# Substitutions in a minibinder against Cmr5

An arginine stands on a loop at the edge of this binding site, next to a helix that carries both aspartates and leucines. The target is Cmr5, a CRISPR type III-B/RAMP module-associated protein from Saccharopolyspora, and the binder is a helical miniprotein of 63 residues.

Target sequence: MTQRIDQELAVTAATALRDVEIGPELLSVLRSLPVLIHNNGLVMASTYLLSKADKAHDDDRHWRVARTILTEAARVIQLDPRDRPLDILDQLSGTDGTKYAVAQRRAQELATWLSRVGSAKAAETSS

Starting binder: SIREILSKMTRKELEKLVPETIGKAMEAGMSPEGLRKAFHELMRLVKPALDAAIAEEARRRAA

Backbone model:
Amino acid sequence: MTQRIDQELAVTAATALRDVEIGPELLSVLRSLPVLIHNNGLVMASTYLLSKADKAHDDDRHWRVARTILTEAARVIQLDPRDRPLDILDQLSGTDGTKYAVAQRRAQELATWLSRVGSAKAAETSS
Amino acid sequence: SIREILSKMTRKELEKLVPETIGKAMEAGMSPEGLRKAFHELMRLVKPALDAAIAEEARRRAA
């Protein structure tokens, strides 16, 4: 991973969590997410994350995190922009295996940053 | 029919249907191949209904 891409992913993760309270349930999900993507693939891991949301909206932190990951994955392989997570999932499901693997690797890298940022934010409020 | 049932669902219900169904199947231990097939079939059915629900909401707000 180049230094510039890593900086961009860190900013993306920090932005996604900027105004989000990191409760125990969300922190547990963020810490498991890189492994979830590795073991189940991008589409299924993202779909599982969406299943944890109470609302289909960015006000729901699980929904926002899933949309953030899906948006970056689609962007790196230059898919047409979509706002709705299900539209992005539809695009990814139709993507050839080589492009899909690139998108999945980027999603794993972003999920690692989300885990790091989430842990740091949780530590700030746990005292 | 399934399409008739889906046409009566709200946007919010449709947006959650695929994630909720797949999430439960994952927790129940469905195989990766089964999950992929279920996802594809659900998306094929749900996406048109979701698009229609979104369009209907846009019309009501414009009126």

That arginine is the target's Arg84, and the binder's third helix lies against it and the nearby Leu86, Asp87 and Asp90. The binder's second helix runs along the target from Thr47 to Ala56. All structures and changes in binding here come from computation, not measurement. Each round makes one substitution in the parent sequence, the best design so far.

## Round 1: M43R

The binder's Met43, in helix 3, packs against the target's Leu86 and Asp90. With arginine there, predicted binding is much weaker, and the parent sequence stays. No reliable pose emerges, so the new contacts are unknown. Pairing with Asp90 looks plausible on paper, but burying a charge beside Leu86 may cost too much.

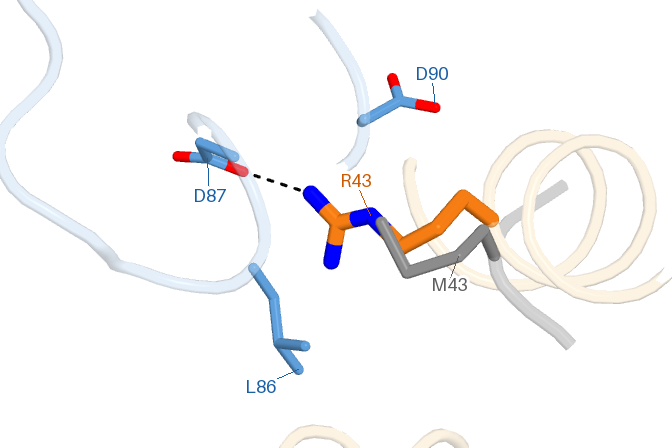
M43R near the target's Leu86, Asp87 and Asp90, with the old side chain gray, the new one orange and target residues blue. These views use one predicted model apiece and draw its polar contacts as dashes; the description keeps to bonds found in a majority of the models.

## Round 2: K16R

In helix 2, the binder's Lys16 hydrogen-bonds to the backbone of the target's Ala53 and rests on Ala56. Arginine leaves predicted binding about the same and is not kept. It retains the hydrogen bond but gives up the Ala56 packing, so the two basic side chains seem to do similar work.

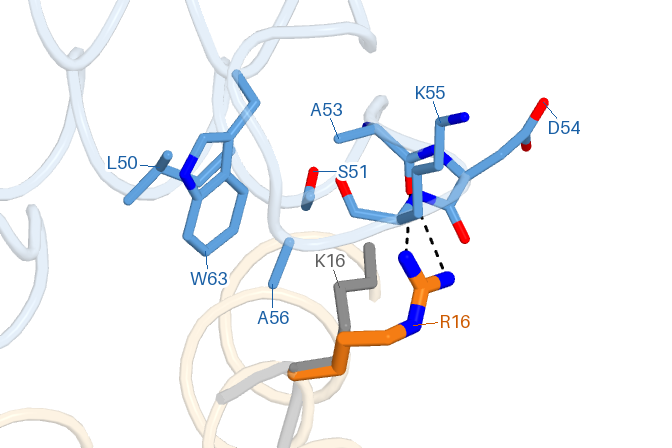
K16R beside the target's Ala53, Ala56 and Trp63.

## Round 3: I54E

The binder's Ile54, late in helix 3, packs against the target's Arg84. Glutamate makes predicted binding stronger, and this design becomes the parent sequence. Glu54 forms a salt bridge with Arg84, and the binder's Leu50 now packs on that arginine too. The likely gain comes from giving its charged tip an acidic partner while its aliphatic stem still has a nonpolar neighbor.

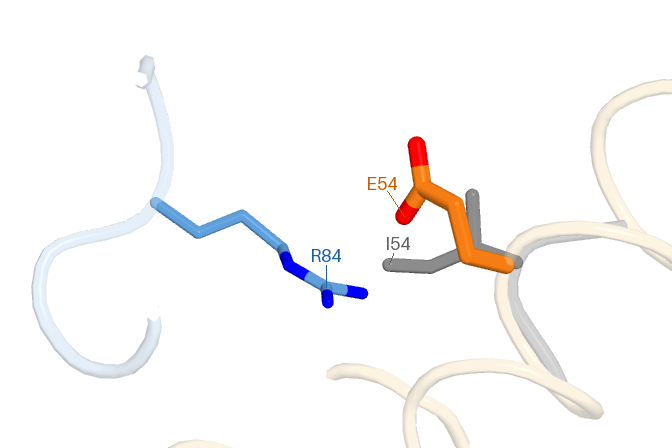
I54E and the target's Arg84.

## Round 4: K12R

The binder's Lys12, in helix 2, only grazes the target's Ala56. Predicted binding is essentially unchanged with arginine, so lysine stays. Arg12 hydrogen-bonds to the Ala56 backbone and packs on the target's His57, but at this rim such contacts may merely replace ones with water.

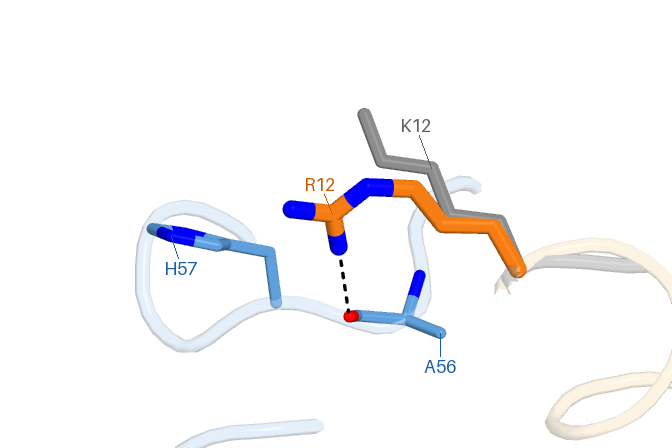
K12R with the target's Ala56 and His57.

## Round 5: L50E

The binder's Leu50, in helix 3, lies against the target's Arg84. Changing it to glutamate weakens predicted binding, and the substitution is dropped. Glu50 makes a salt bridge with Arg84 but sits near the like charge of the target's Asp87. Farther away, the binder's Glu27 loses its hydrogen bond to the target's Tyr48. Repulsion and lost contacts may together outweigh the new bridge.

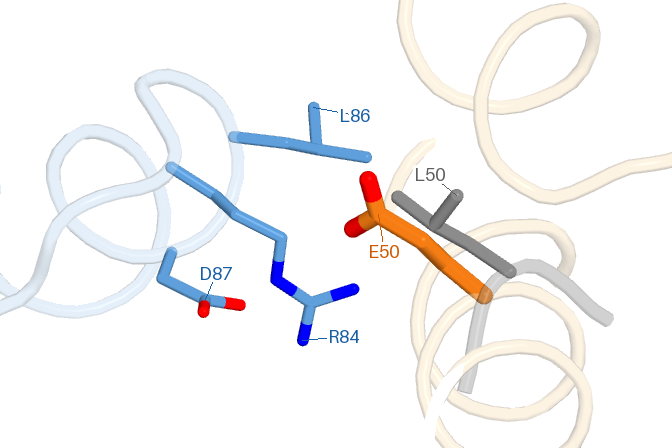
L50E among the target's Arg84, Leu86 and Asp87.

## Round 6: K16L

In the current parent sequence, the binder's Lys16 hydrogen-bonds to the backbone of the target's Leu50 and Ala53 and packs on Ala56. Leucine makes no real difference to predicted binding and is set aside. It packs on the target's Lys55 and Trp63 instead, while the binder's Lys12 gains a salt bridge to the target's Asp58. These contacts apparently offset the lost hydrogen bonds.

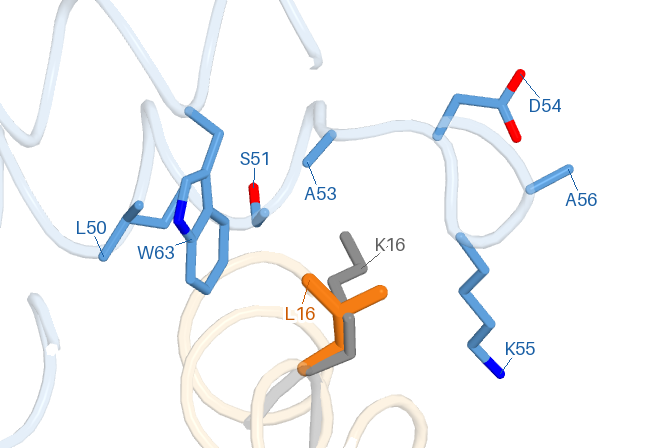
K16L near the target's Leu50, Ala53, Lys55 and Trp63.

## Round 7: I22L

The binder's Ile22, in helix 2, packs on the target's Thr47. Its isomer leucine gives much weaker predicted binding, so isoleucine remains. The binder shifts, leaving Leu22 only brushing the target's Val43 and Met44, and the binder's Lys16 loses hold of the target's Ala53 and Ala56. Isoleucine branches closer to the backbone, and that shape probably helps seat the helix.

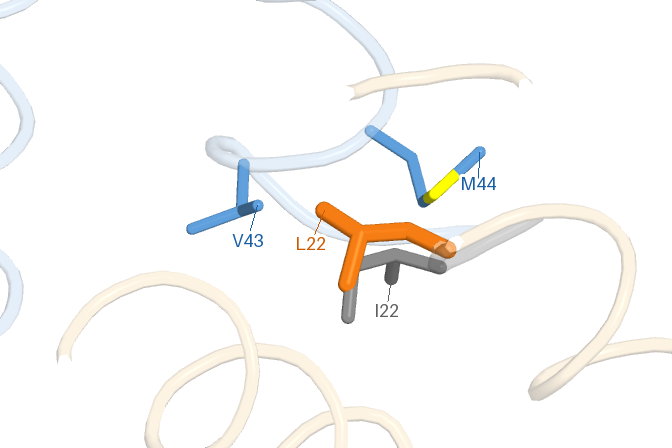
I22L with the target's Val43 and Met44, the old binder overlaid on the new pose.

## Round 8: E54G

The binder's Glu54 forms a salt bridge with the target's Arg84. Predicted binding is weaker with glycine, and glutamate is retained. Gly54 hardly reaches the arginine, and the binder's Met26 and Glu27 lose contacts too. This supports a role for the salt bridge, though glycine may also loosen the helix.

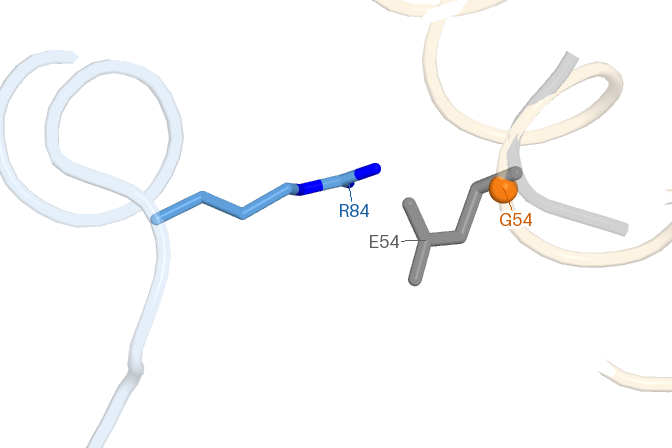
E54G beside the target's Arg84.

## Round 9: L50D

Aspartate replaces the binder's Leu50, which packs on the target's Arg84. Predicted binding holds about level, and the parent sequence is unchanged. Asp50 pairs with Arg84 and packs on the target's Leu86, though it too lies near Asp87. That packing may help offset the repulsion, but with helix 2 also trading contacts, the difference from glutamate is not clearly explained.

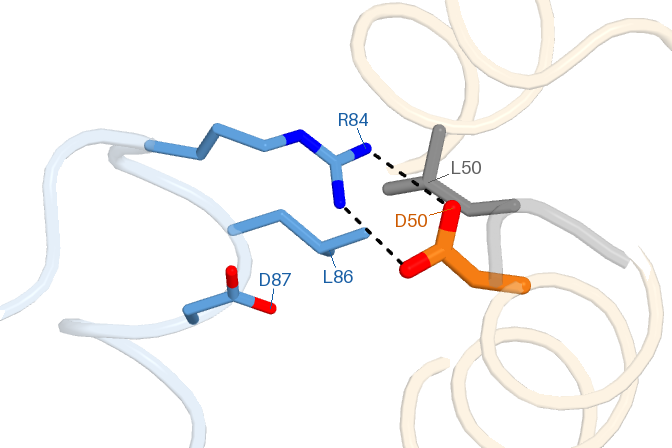
L50D with the target's Arg84, Leu86 and Asp87.

## Round 10: L35F

The binder's Leu35, in helix 3, makes only glancing contact with the target's Met44. Phenylalanine leaves predicted binding far weaker and is discarded. The ring packs on the target's Val43, Met44 and Thr47, but the binder's Glu15 and Lys16 come off the target's Ala56, and its Pro19 leaves the target's Leu86. Extra bulk at one end seems to lever the other end away.

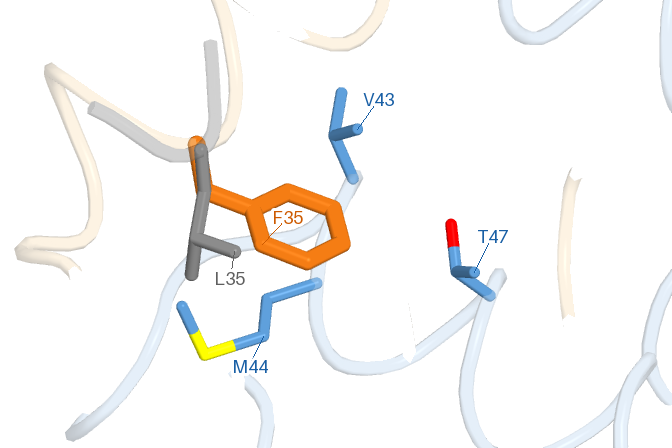
L35F against the target's Val43, Met44 and Thr47, with the old binder superimposed on the new pose.

## Round 11: L50I

Isoleucine takes the place of the binder's Leu50 against the target's Arg84. The result is weaker predicted binding, so leucine stays. Ile50 scarcely touches the target's Arg84 or Leu86. It is just as nonpolar as leucine, which suggests that shape and reach matter here.

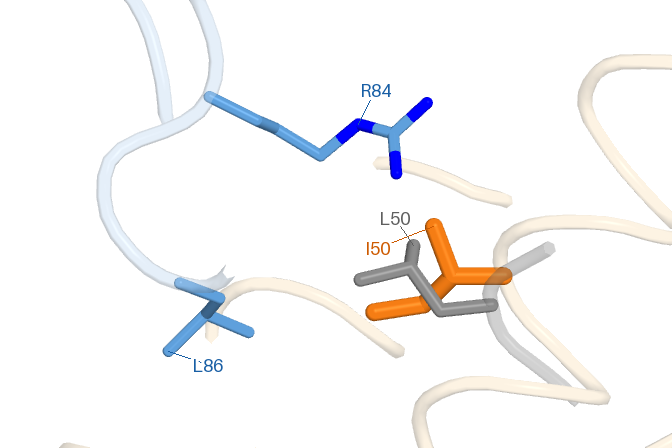
L50I near the target's Arg84 and Leu86.

## Round 12: K47H

The binder's Lys47, in helix 3, forms a salt bridge with the target's Asp87 and packs on Asp90, close to the like charge of Arg84. With histidine, predicted binding becomes much weaker, and the substitution is not kept. His47 makes little contact with either aspartate, and the binder's Met26 and Glu27 lose contacts as well. The rigid ring seems to give up lysine's interactions without supplying any packing of its own.

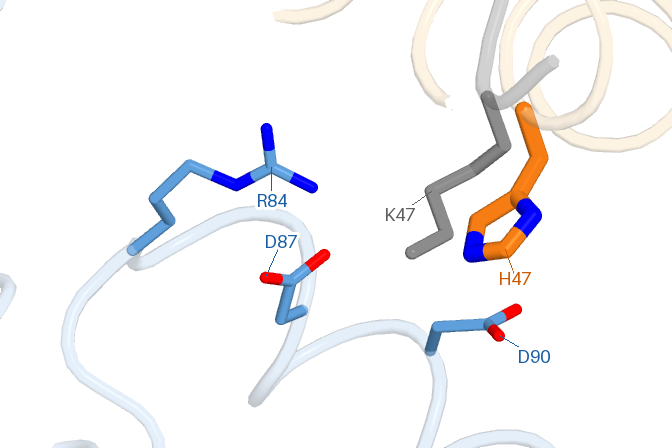
K47H among the target's Arg84, Asp87 and Asp90.

## Round 13: K47L

Leucine now replaces the binder's Lys47, with its bridge to the target's Asp87 and packing on Asp90. Predicted binding is stronger, and the design becomes the new parent sequence. Leu47 keeps the Asp90 packing and puts no positive charge beside the target's Arg84, while the binder's Asp51 no longer crowds the target's Asp87. Histidine also lost the bridge and eased these repulsions, so preserved packing is probably what separates the two.

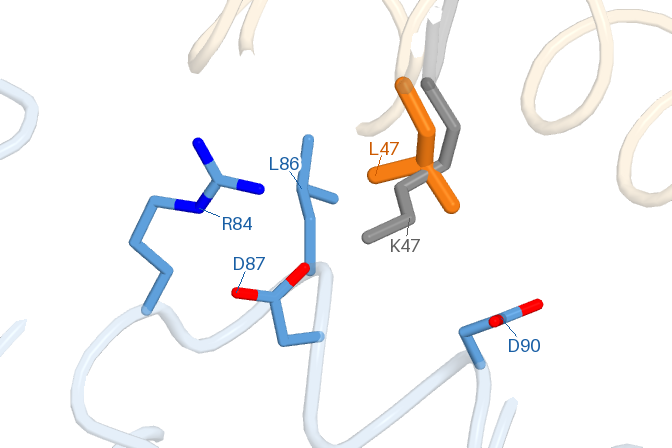
K47L with the target's Arg84, Leu86, Asp87 and Asp90.

## Round 14: E20K

The binder's Glu20, in helix 2, just skims the target's Ser51. Reversing its charge has no appreciable effect on predicted binding, and glutamate stays. Lys20 is equally detached, so this position probably faces mostly solvent.

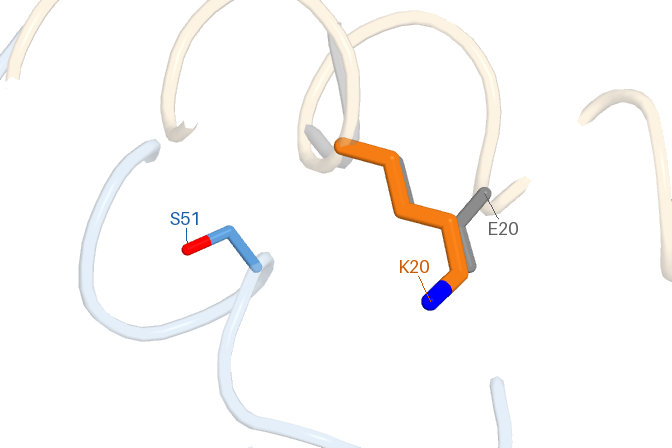
E20K and the target's Ser51.

## Round 15: E15Q

The binder's Glu15, in helix 2, rests on the target's Ala56. Glutamine gives much the same predicted binding and is not adopted. It packs on Ala56 just as glutamate does, suggesting that this contact does not need a charge.

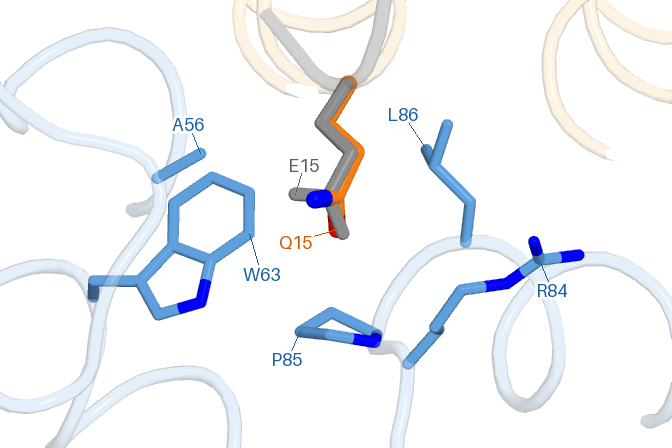
E15Q near the target's Ala56, Trp63 and Leu86.

## Round 16: L50A

The binder's Leu50, still packed on the target's Arg84, is trimmed to alanine. Predicted binding weakens, and the parent sequence stands. Ala50 has no stable contact with the target, and the binder's Glu27 loses a salt bridge to the target's Lys52. A methyl group appears too short to reach the arginine.

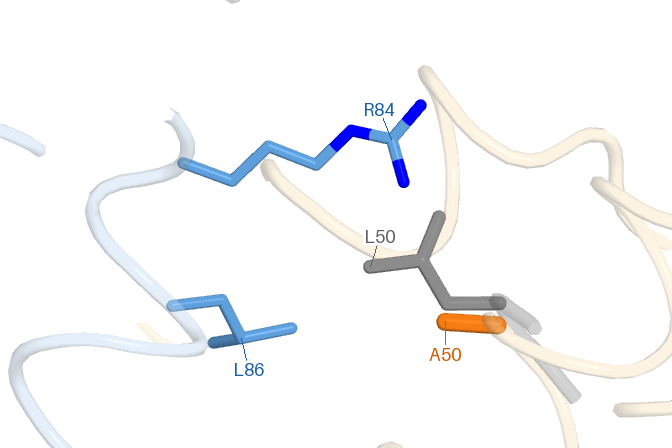
L50A beside the target's Arg84 and Leu86.

## Round 17: K16F

Phenylalanine replaces the binder's Lys16, which hydrogen-bonds to the backbone of the target's Leu50 and Ala53. Predicted binding is about the same, so lysine remains. The ring packs on the target's Ala53, Lys55 and Trp63, and the binder's Lys12 engages the target's Lys55 and Asp58. As with leucine, new contacts seem to balance those lost.

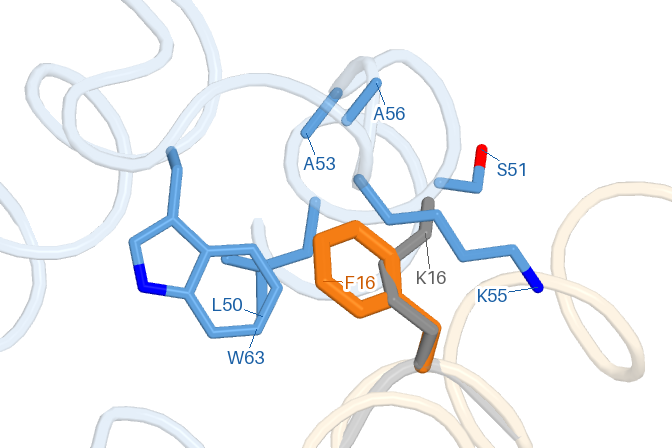
K16F with the target's Ala53, Lys55 and Trp63.

## Round 18: F39H

The binder's Phe39, in helix 3, packs on the target's Val43, Met44 and Leu89. Histidine leaves predicted binding roughly where it was and is not carried forward. His39 keeps Val43 and Met44, loses Leu89, and both packs on and hydrogen-bonds to the target's Thr47. A polar ring seems acceptable when it finds a partner.

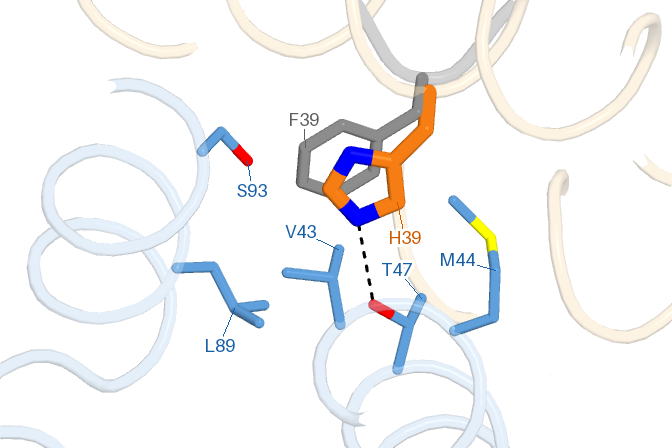
F39H among the target's Val43, Met44, Thr47 and Leu89.

## The final design

The best design, from round 13, carries I54E and K47L. Its predicted binding is much stronger than that of the starting binder, and its interface is modelled with confidence.

Final binder: SIREILSKMTRKELEKLVPETIGKAMEAGMSPEGLRKAFHELMRLVLPALDAAEAEEARRRAA

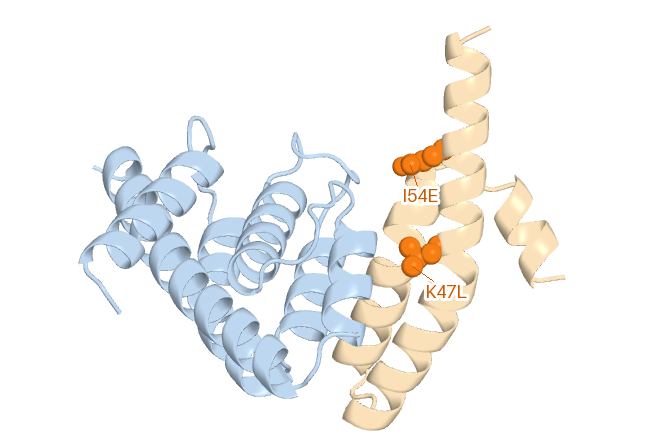
The whole final complex, with the target pale blue, the binder pale orange and the I54E and K47L side chains as orange spheres.

## What this target wants

The predictions favor meeting the target's Arg84 with acids at binder positions 51 and 54 and a leucine at 50. Aspartate is tolerated at 50, while glutamate, isoleucine and alanine fare worse. Against the target's Asp90, they favor leucine at binder position 47, even at the cost of a salt bridge.

The middle of the interface appears to need closely fitted side chains: the binder's Ile22 on the target's Thr47, Met43 on its Leu86 and Asp90, and a ring at position 39 on its Val43 and Met44. The binder's Pro19, Met26 and Glu27 also make contacts, the last two around the target's Tyr48, but go untested. Binder positions 12, 15, 16 and 20 accept every substitution tried, without gain.

The largest predicted losses argue against arginine at binder position 43, histidine at 47, leucine at 22 and phenylalanine at 35. Glycine at 54 is also disfavored. In these models, an added contact is worth little if it disturbs how the rest of the binder sits.